# Substitutions in a minibinder against the flagellar chaperone FliS

The target is the flagellar secretion chaperone FliS from a Syntrophomonadaceae bacterium: MNMSARVYDQYRRTAIETVSPGKLLIMLYDGAIKNINTAIAAINNKDFNGAHNDIIKTQDIIVELMSTLNMDYDISKNLYSLYDYMMNRLIEANLNKDTAILEEVGGFLRELRDTWDQVVKQQGNTTSRTSAASLSVKG

The starting design is a 67-residue minibinder: MSLRELYEKGMEYYENGEDGEEGMMAVLLEFVKVYLQKYAAGELDEEDYEAAAEFSEMAIEFLERNQ

Predicted starting complex, target first:
């Protein structure tokens, strides 16, 4: 057996067991939003290397969000298209150091984050147990 | 606004080609929000699934056209 695969699996399980699946998704959105806000502040302070790093971190989180999608579902394909759009906008924002584009992407992430928060609360209060992370992955 | 109506609004951006990408993607965002809210409430119907399938095809094509 590959020892690296066992260690990786154990690491992932520990993260899942400490928070609910819906909260893990919301934590990813919150992390991306924080990185965008830090990038905007860096650009406003003429720290363009810092802004570059923060934009890259945002893109890394969006790639992670893309990886959670089960593409058998059409809603997941629609989410993928939104994420792909945001990735391209972030490329342009980084090339031009354009804070208006960063605000646009941050707005998309905030609206998605708030929608998932509503879904998680409604699922926990009113329906049989299917986690919000399962909804996100299954589409 | 219904999911069908949101799809039709997105189609207006797609067909007109005018400043379309940002407007189209804002409508797609609203579509996804409404879909997820209906999913959580158990209110999705066959028309909603069809609209999601149609929007997904249109959105992918639109993004590929503008690359």
């Amino acid at each position: 057996m590959n020892m690296s695969a066992r260690v990786y699996d154990q690491y992932r399980r520990t993260a899942i067991e400490t928070v609910s699946p819906g909260k893990l998704l919301i934590m990813l959105y919150d992390g991306a939003i924080k990185n965008i806000n830090t990038a905007i502040a860096a650009i406003n302070n003429k720290d363009f290397n810092g802004a570059h790093n923060d934009i890259i971190k945002t893109q890394d989180i969006i790639v992670e969000l893309m990886s959670t999608l089960n593409m058998d579902y059409d809603i997941s394909k629609n989410l993928y298209s939104l994420y792909d759009y945001m990735m391209n906008r972030l490329i342009e924002a980084n090339l031009n150091k354009d804070t208006a584009i960063l605000e646009e992407v941050g707005g998309f992430l905030r609206e998605l984050r708030d929608t998932w928060d509503q879904v998680v609360k409604q699922q926990g209060n009113t329906t049989s147990r299917t986690s919000a992370a399962s909804l996100s992955v299954k589409g | 606004m219904s999911l069908r109506e949101l799809y039709e609004k997105g189609m207006e951006y797609y067909e007109n080609g005018e400043d379309g990408e940002e407007g189209m993607m804002a409508v797609l965002l609203e579509f996804v929000k409404v879909y997820l809210q209906k999913y959580a409430a158990g209110e999705l119907d066959e028309e909603d699934y069809e609209a999601a399938a149609e929007f997904s095809e249109m959105a992918i094509e639109f993004l590929e056209r503008n690359q």

The site lies on FliS helices spanning Asp74 to Asn88 and Glu104 to Gln123. Nonpolar side chains, including Ile75, Leu82, Phe108, Leu112 and Val119, sit among polar ones such as Asn78 and Glu111. Binder helix 2 lays Met25, Leu28, Leu29, Val32 and Leu36 along this surface, while helix 3 runs beside target Asp74, Lys77, Asn78 and Ser81. Throughout, residues numbered up to 67 are the binder's, and higher numbers are the target's.

All structures here are computed, and every effect on binding is estimated from those models rather than measured. Each mutant is compared with its parent, the best design so far.

## 1. Y39D + A40K

This mutant comes out far behind in the prediction. On helix 2, Tyr39 rests against target Leu135, whereas Asp39 only grazes Thr130. Lys40 keeps alanine's contacts with target Val119 and Gln122 and adds Gln123. Losing the aromatic ring or placing charges near nonpolar Val119 could each be costly, and the pair is discarded.

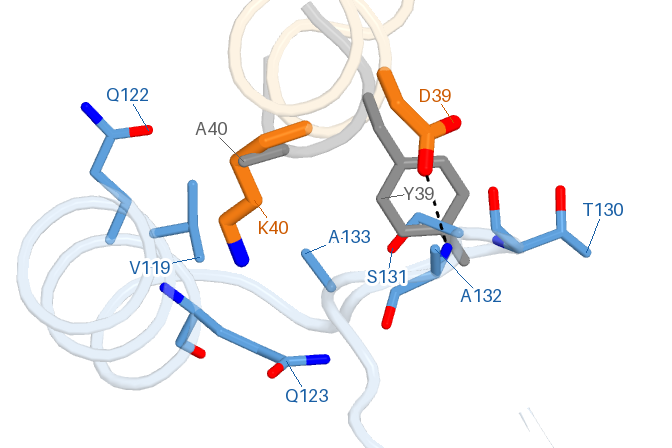
Y39D + A40K, with old side chains in gray, new ones in orange and target residues, including Val119, Gln122, Gln123 and Thr130, in blue. These views use one predicted model apiece and draw its polar contacts as dashes; some don't hold up in repeat predictions, and the text doesn't count them.

## 2. V32L

The substitution is expected to hurt. Val32, midway along helix 2, touches target Asn78 and Leu82, and leucine reaches Ile75 and Leu79 as well. More contacts need not mean a better fit: the longer side chain may crowd the space between the helices. Valine stays.

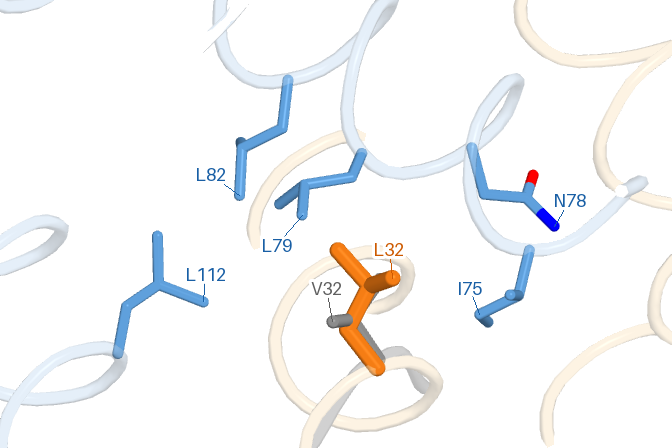
V32L among target Ile75, Asn78, Leu79 and Leu82.

## 3. L36F + A41L

The prediction puts this pair behind the parent. Leu36 meets target Thr115, Trp116 and Leu135; phenylalanine keeps Leu135 but trades the others for Leu79. Leu41 leans on target Gln122, which alanine hardly reaches, and binder Val32 loses Asn78. The ring may fit poorly in leucine's place, although its effect is not isolated. Neither change is kept.

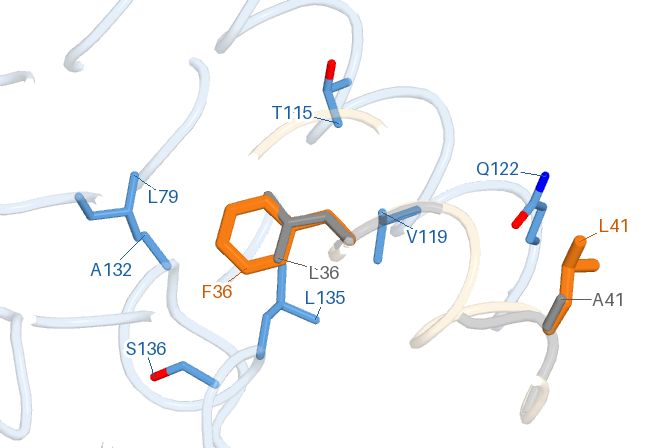
L36F + A41L with target Leu79, Thr115, Gln122 and Leu135.

## 4. L29M

Methionine here is expected to hurt badly. Leu29 of helix 2 nestles among target Leu82, Phe108, Glu111 and Leu112. The mutant cannot be placed reliably on FliS, so it offers no contacts to interpret. One possibility is that this hollow suits a compact, branched side chain better than a long, flexible one. The parent stands.

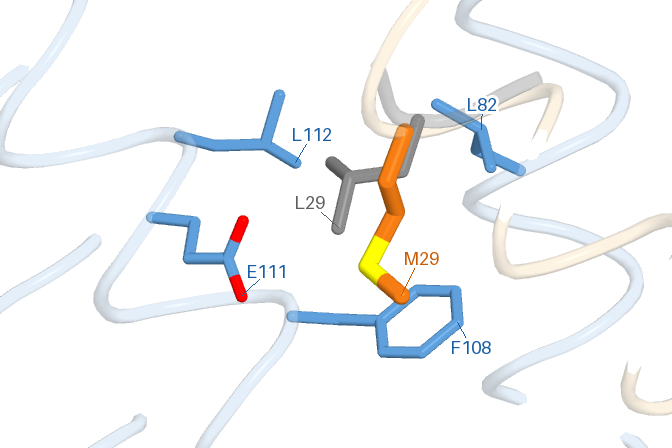
L29M, overlaid on the parent's pose, with target Leu82, Phe108, Glu111 and Leu112.

## 5. Y39K + S56L

The mutant falls far behind in the prediction and is dropped. In the parent, Tyr39 contacts target Leu135, while Ser56 of helix 3 lies against Lys77 and hydrogen-bonds through its backbone to Asn78. The mutant's binding position is uncertain, so neither the charge at 39 nor the bulk at 56 can be singled out.

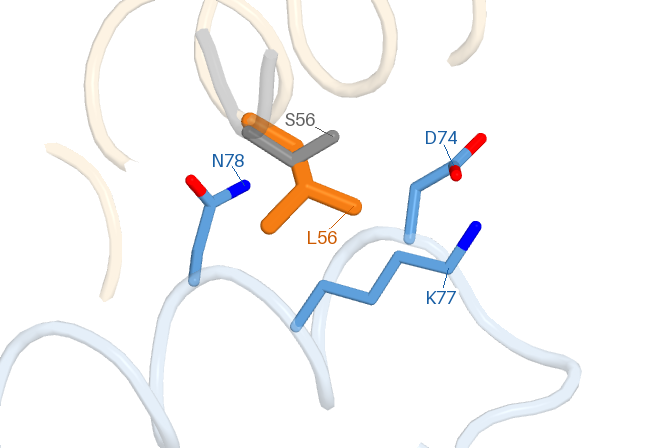
S56L, overlaid on the parent's pose, beside target Asp74, Lys77 and Asn78.

## 6. F55P

Proline is expected to hurt greatly. Both residues only brush target Asn78, but the contacts of helix 3 shift. Ala52 loses its backbone hydrogen bond to Asn78 and Ala53 leaves Asp74, while Ile60 and Leu63 gain target Lys77 and Asp84, respectively. Proline lacks the amide hydrogen that a helix needs and probably distorts this one. Phe55 is retained.

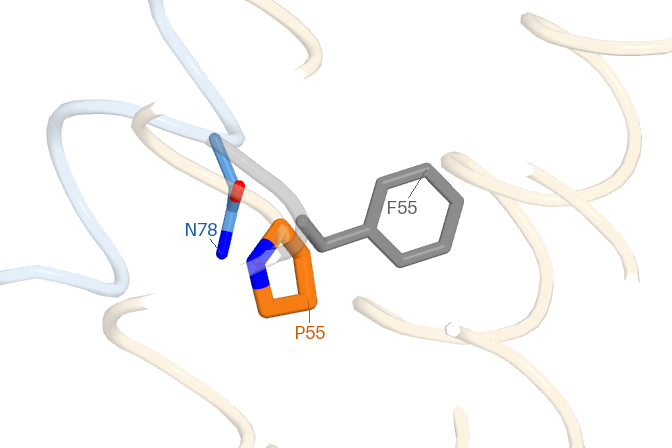
F55P next to target Asn78.

## 7. L28F + Y35F

Together these come out far behind in the prediction. On the parent's helix 2, Leu28 sits against target Asn78 and Leu82, and Tyr35 against Ile75. No dependable complex emerges for the mutant. Adding a ring at 28 seems more disruptive than removing a hydroxyl at 35, but that is an inference. Both are set aside.

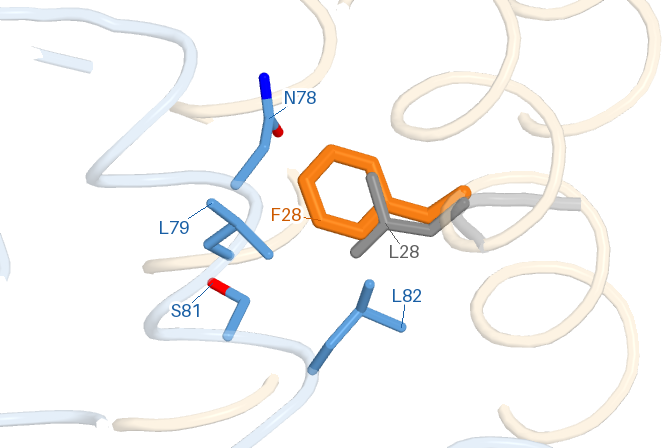
L28F, overlaid on the parent's pose, with target Asn78, Leu79, Ser81 and Leu82.

## 8. E21Y + L63Y

The two tyrosines are expected to hurt considerably. Tyr21 on helix 2 contacts target Tyr85, just as glutamate does. On helix 3, Leu63 lies against target Ser81, whereas Tyr63 merely skims Asp84. That lost packing may contribute, though the contacts hardly explain so large a setback. The parent is unchanged.

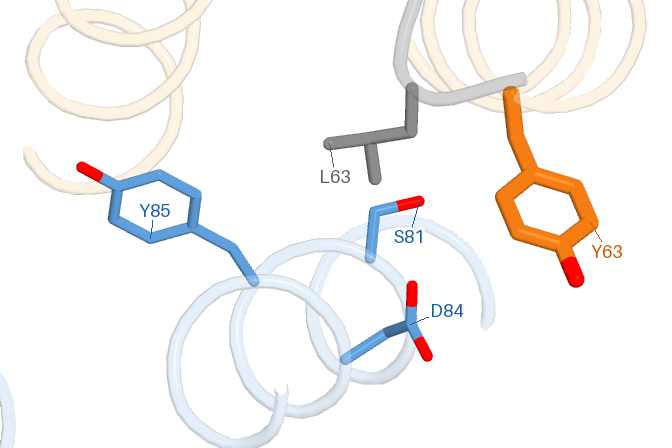
L63Y near target Ser81, Asp84 and Tyr85.

## 9. Y39W

This mutant comes out ahead in the prediction. Tyr39 contacts Leu135, near the target's C-terminus, while Trp39 settles against Val119 in the helical site. The broad indole ring plausibly covers this nonpolar patch and gives the end of helix 2 a firmer seat. Y39W is carried forward in the new parent.

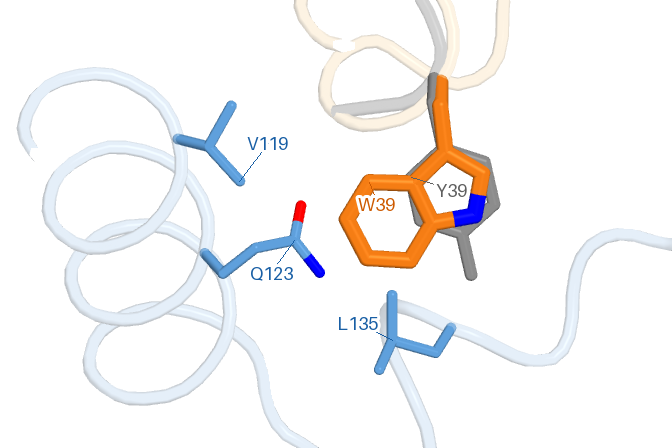
Y39W with target Val119, Gln123 and Leu135.

## 10. W39I + F55H

The prediction places this mutant far behind. Ile39 gives up target Val119 for Leu135, and His55, like phenylalanine, scarcely meets Asn78. Binder Ser56 gains a hydrogen bond to Asp74, but Ala52 loses its backbone bond to Asn78 and Ala53 its contact with Asp74. Both the missing indole and a shifted helix 3 may matter, and neither substitution is kept.

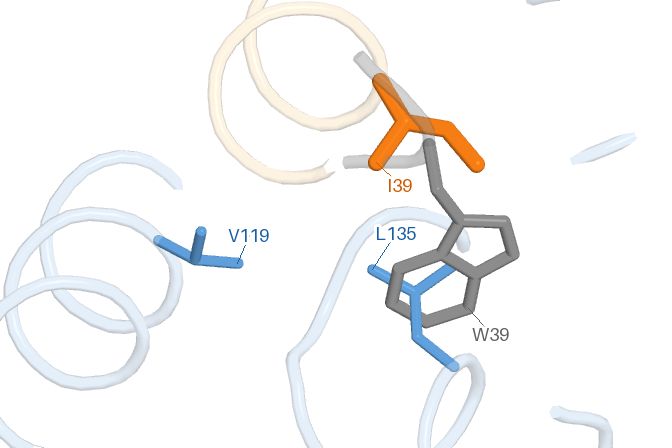
W39I with target Val119 and Leu135.

## 11. S56D + Q67F

This pair comes out about level in the prediction. Asp56 stays against target Lys77, an opposite charge, but loses the backbone hydrogen bond to Asn78. At the binder's C-terminus, Phe67 engages target Tyr85 and Asn88, where glutamine only grazes Asn88. Gains and losses may cancel, or both may be small. The parent remains.

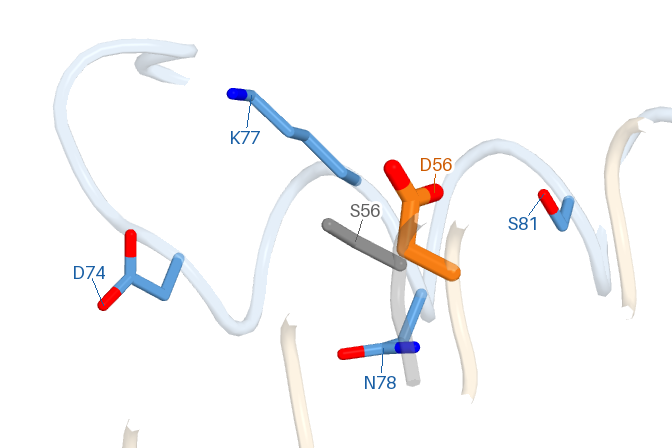
S56D beside target Asp74, Lys77, Asn78 and Ser81.

## 12. L28Y + A40S

These substitutions are expected to hurt severely. Tyr28 keeps leucine's partners, adds target Ser81 and forms hydrogen bonds with Asn78; Ser40 touches Val119 as alanine does. However, binder Met25 loses Phe108 and Leu29 loses Leu82. The larger ring may wedge helix 2 away from the nonpolar surface, at a cost that hydrogen bonds do not repay. The mutant is discarded.

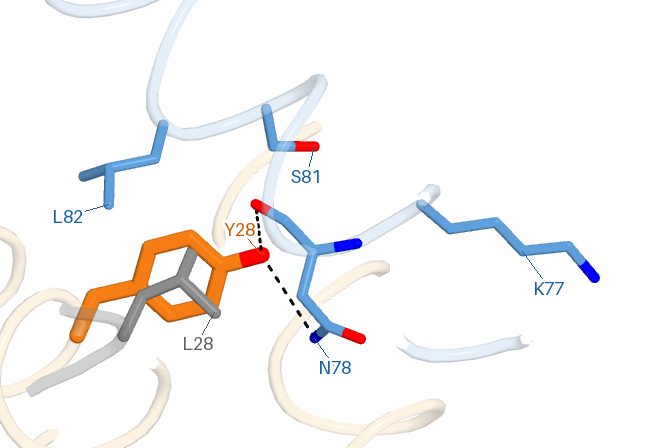
L28Y with target Lys77, Asn78, Ser81 and Leu82.

## 13. L36Y

Tyrosine leaves the design far behind in the prediction. Leu36 contacts target Thr115 and Trp116; Tyr36 keeps Trp116 but exchanges Thr115 for Ile75 and Leu79. Phenylalanine makes a similar move in mutant 3, suggesting that rings fit awkwardly here, and a hydroxyl among nonpolar neighbours may add a penalty. Leucine stays.

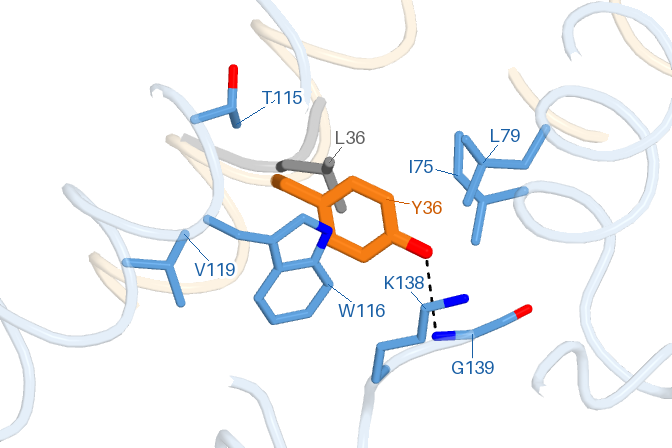
L36Y among target Ile75, Leu79, Thr115 and Trp116.

## 14. A52Q

Glutamine is expected to hurt. Ala52 of helix 3 bonds to target Asn78 through its backbone. Gln52 hydrogen-bonds to Asn78 and the backbone of Asp74 and touches Ile75, but binder Ala53 loses Asp74 and Ser56 loses its backbone bond to Asn78. The longer side chain seems to gain contacts at its neighbours' expense, and alanine is retained.

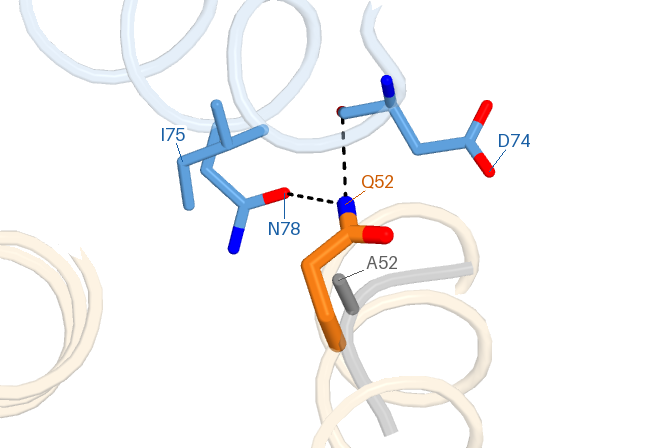
A52Q with target Asp74, Ile75 and Asn78.

## 15. L28V + I60E

In the prediction, this mutant trails far behind. Val28 still meets target Asn78 and Leu82, and position 60 remains peripheral, brushing Lys77 instead of Ser81. Yet binder Ala52 and Ser56 both lose their backbone bonds to Asn78. Either the shorter side chain or the new charge could unsettle helix 3, and neither is kept.

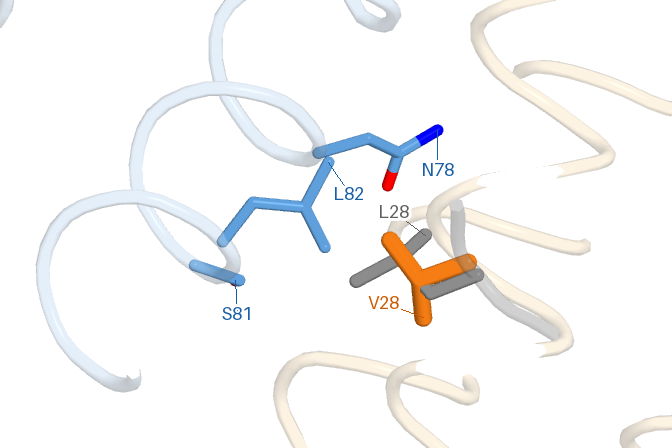
L28V against target Asn78, Ser81 and Leu82.

## 16. Q37L + S56A

The pair is expected to help. On helix 2, Leu37 replaces glutamine's hydrogen bond to target Gln118 with packing against Thr115 and Gln118. Ala56 preserves serine's Lys77 contact and backbone bond to Asn78, and binder Leu63 gains Tyr85. Added nonpolar burial and alanine's preference for helices may both contribute. The two substitutions join Y39W in the parent.

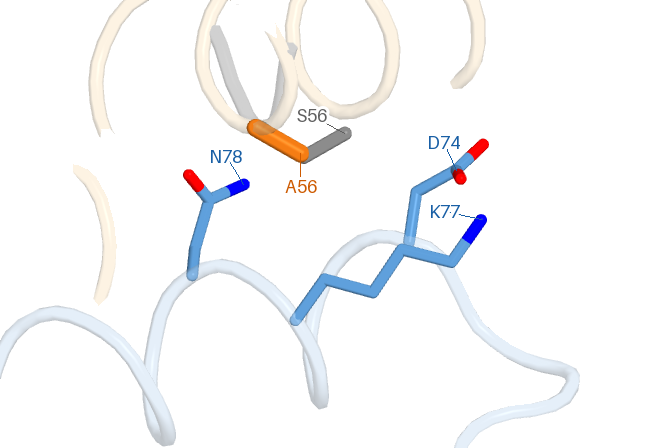
S56A beside target Asp74, Lys77 and Asn78.

## 17. L29V + Y35F

The predicted result is roughly a tie. Val29 keeps target Leu82, Phe108 and Glu111 but not Leu112, and Phe35 holds Ile75 as tyrosine does. Binder Ala26 gains Phe108, while Val32 loses Leu82. A smaller branched residue at 29 and a ring without its hydroxyl at 35 appear tolerable together, but the parent stands.

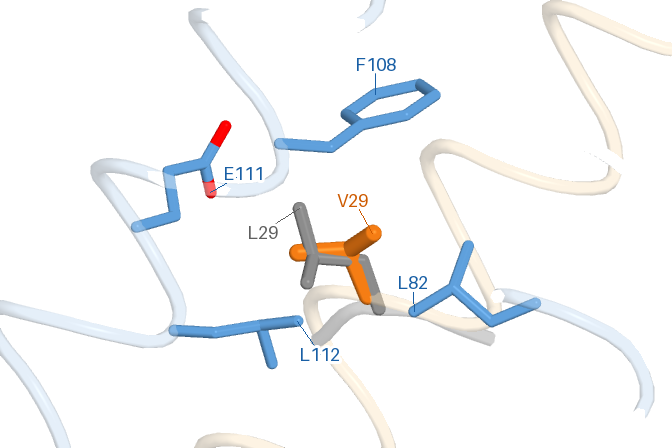
L29V among target Leu82, Phe108, Glu111 and Leu112.

## 18. W39Y + F55H

This mutant comes out behind in the prediction. The parent's Trp39 contacts target Val119 and Gln123, whereas Tyr39 turns to Thr130. His55 engages Asn78 more than phenylalanine does, but binder Ala52 loses its backbone bond there and Ala53 leaves Asp74. The result agrees with mutant 9, although histidine may share the blame. Neither change is kept.

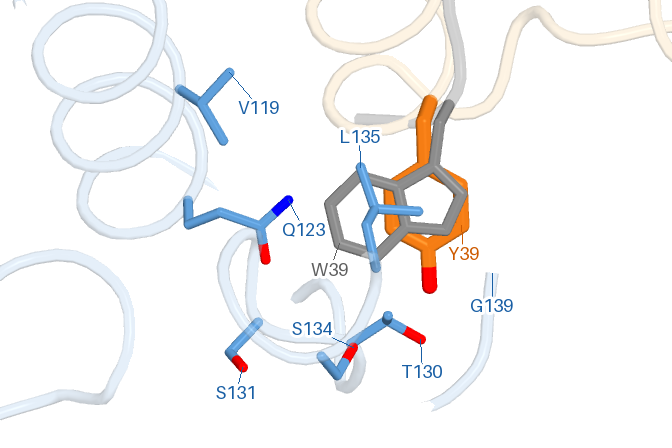
W39Y with target Val119, Gln123, Thr130 and Leu135.

## The final design and what FliS wants

The best design carries Q37L + Y39W + S56A. It comes out far ahead of the start in the prediction, with a confidently modelled interface.

Its sequence is: MSLRELYEKGMEYYENGEDGEEGMMAVLLEFVKVYLLKWAAGELDEEDYEAAAEFAEMAIEFLERNQ

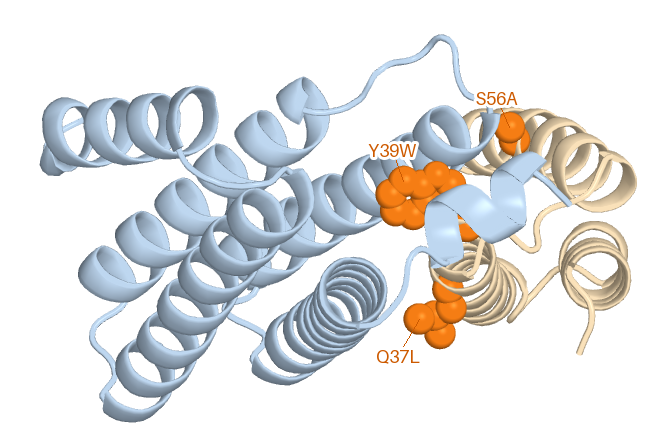
The final complex, with FliS in pale blue, the binder in pale orange and the side chains of binder Leu37, Trp39 and Ala56 as orange spheres.

The predictions favor a nonpolar face on binder helix 2, with Met25, Leu28, Leu29, Val32 and Leu36 covering the target around Leu82, Phe108 and Trp116. Beside them, a ring at 35 meets target Ile75, and Lys33 forms a salt bridge with Glu111. Tryptophan is preferred at 39, against target Val119, and is the only gain traced to a single substitution. Leucine at 37 and alanine at 56 are favored as a pair.

On helix 3, the models favor small residues at 52 and 56 whose backbones bond to target Asn78, with Phe55 and Leu63 left in place. They disfavor proline at 55 and the larger or longer replacements Met29, Leu32, Tyr36 and Gln52. On the weaker evidence of paired substitutions, they also argue against replacing Leu28 or putting a charge at 39. Overall, the predictions favor closely sized aliphatic side chains in the middle of the interface and a large aromatic ring at the end that faces Val119.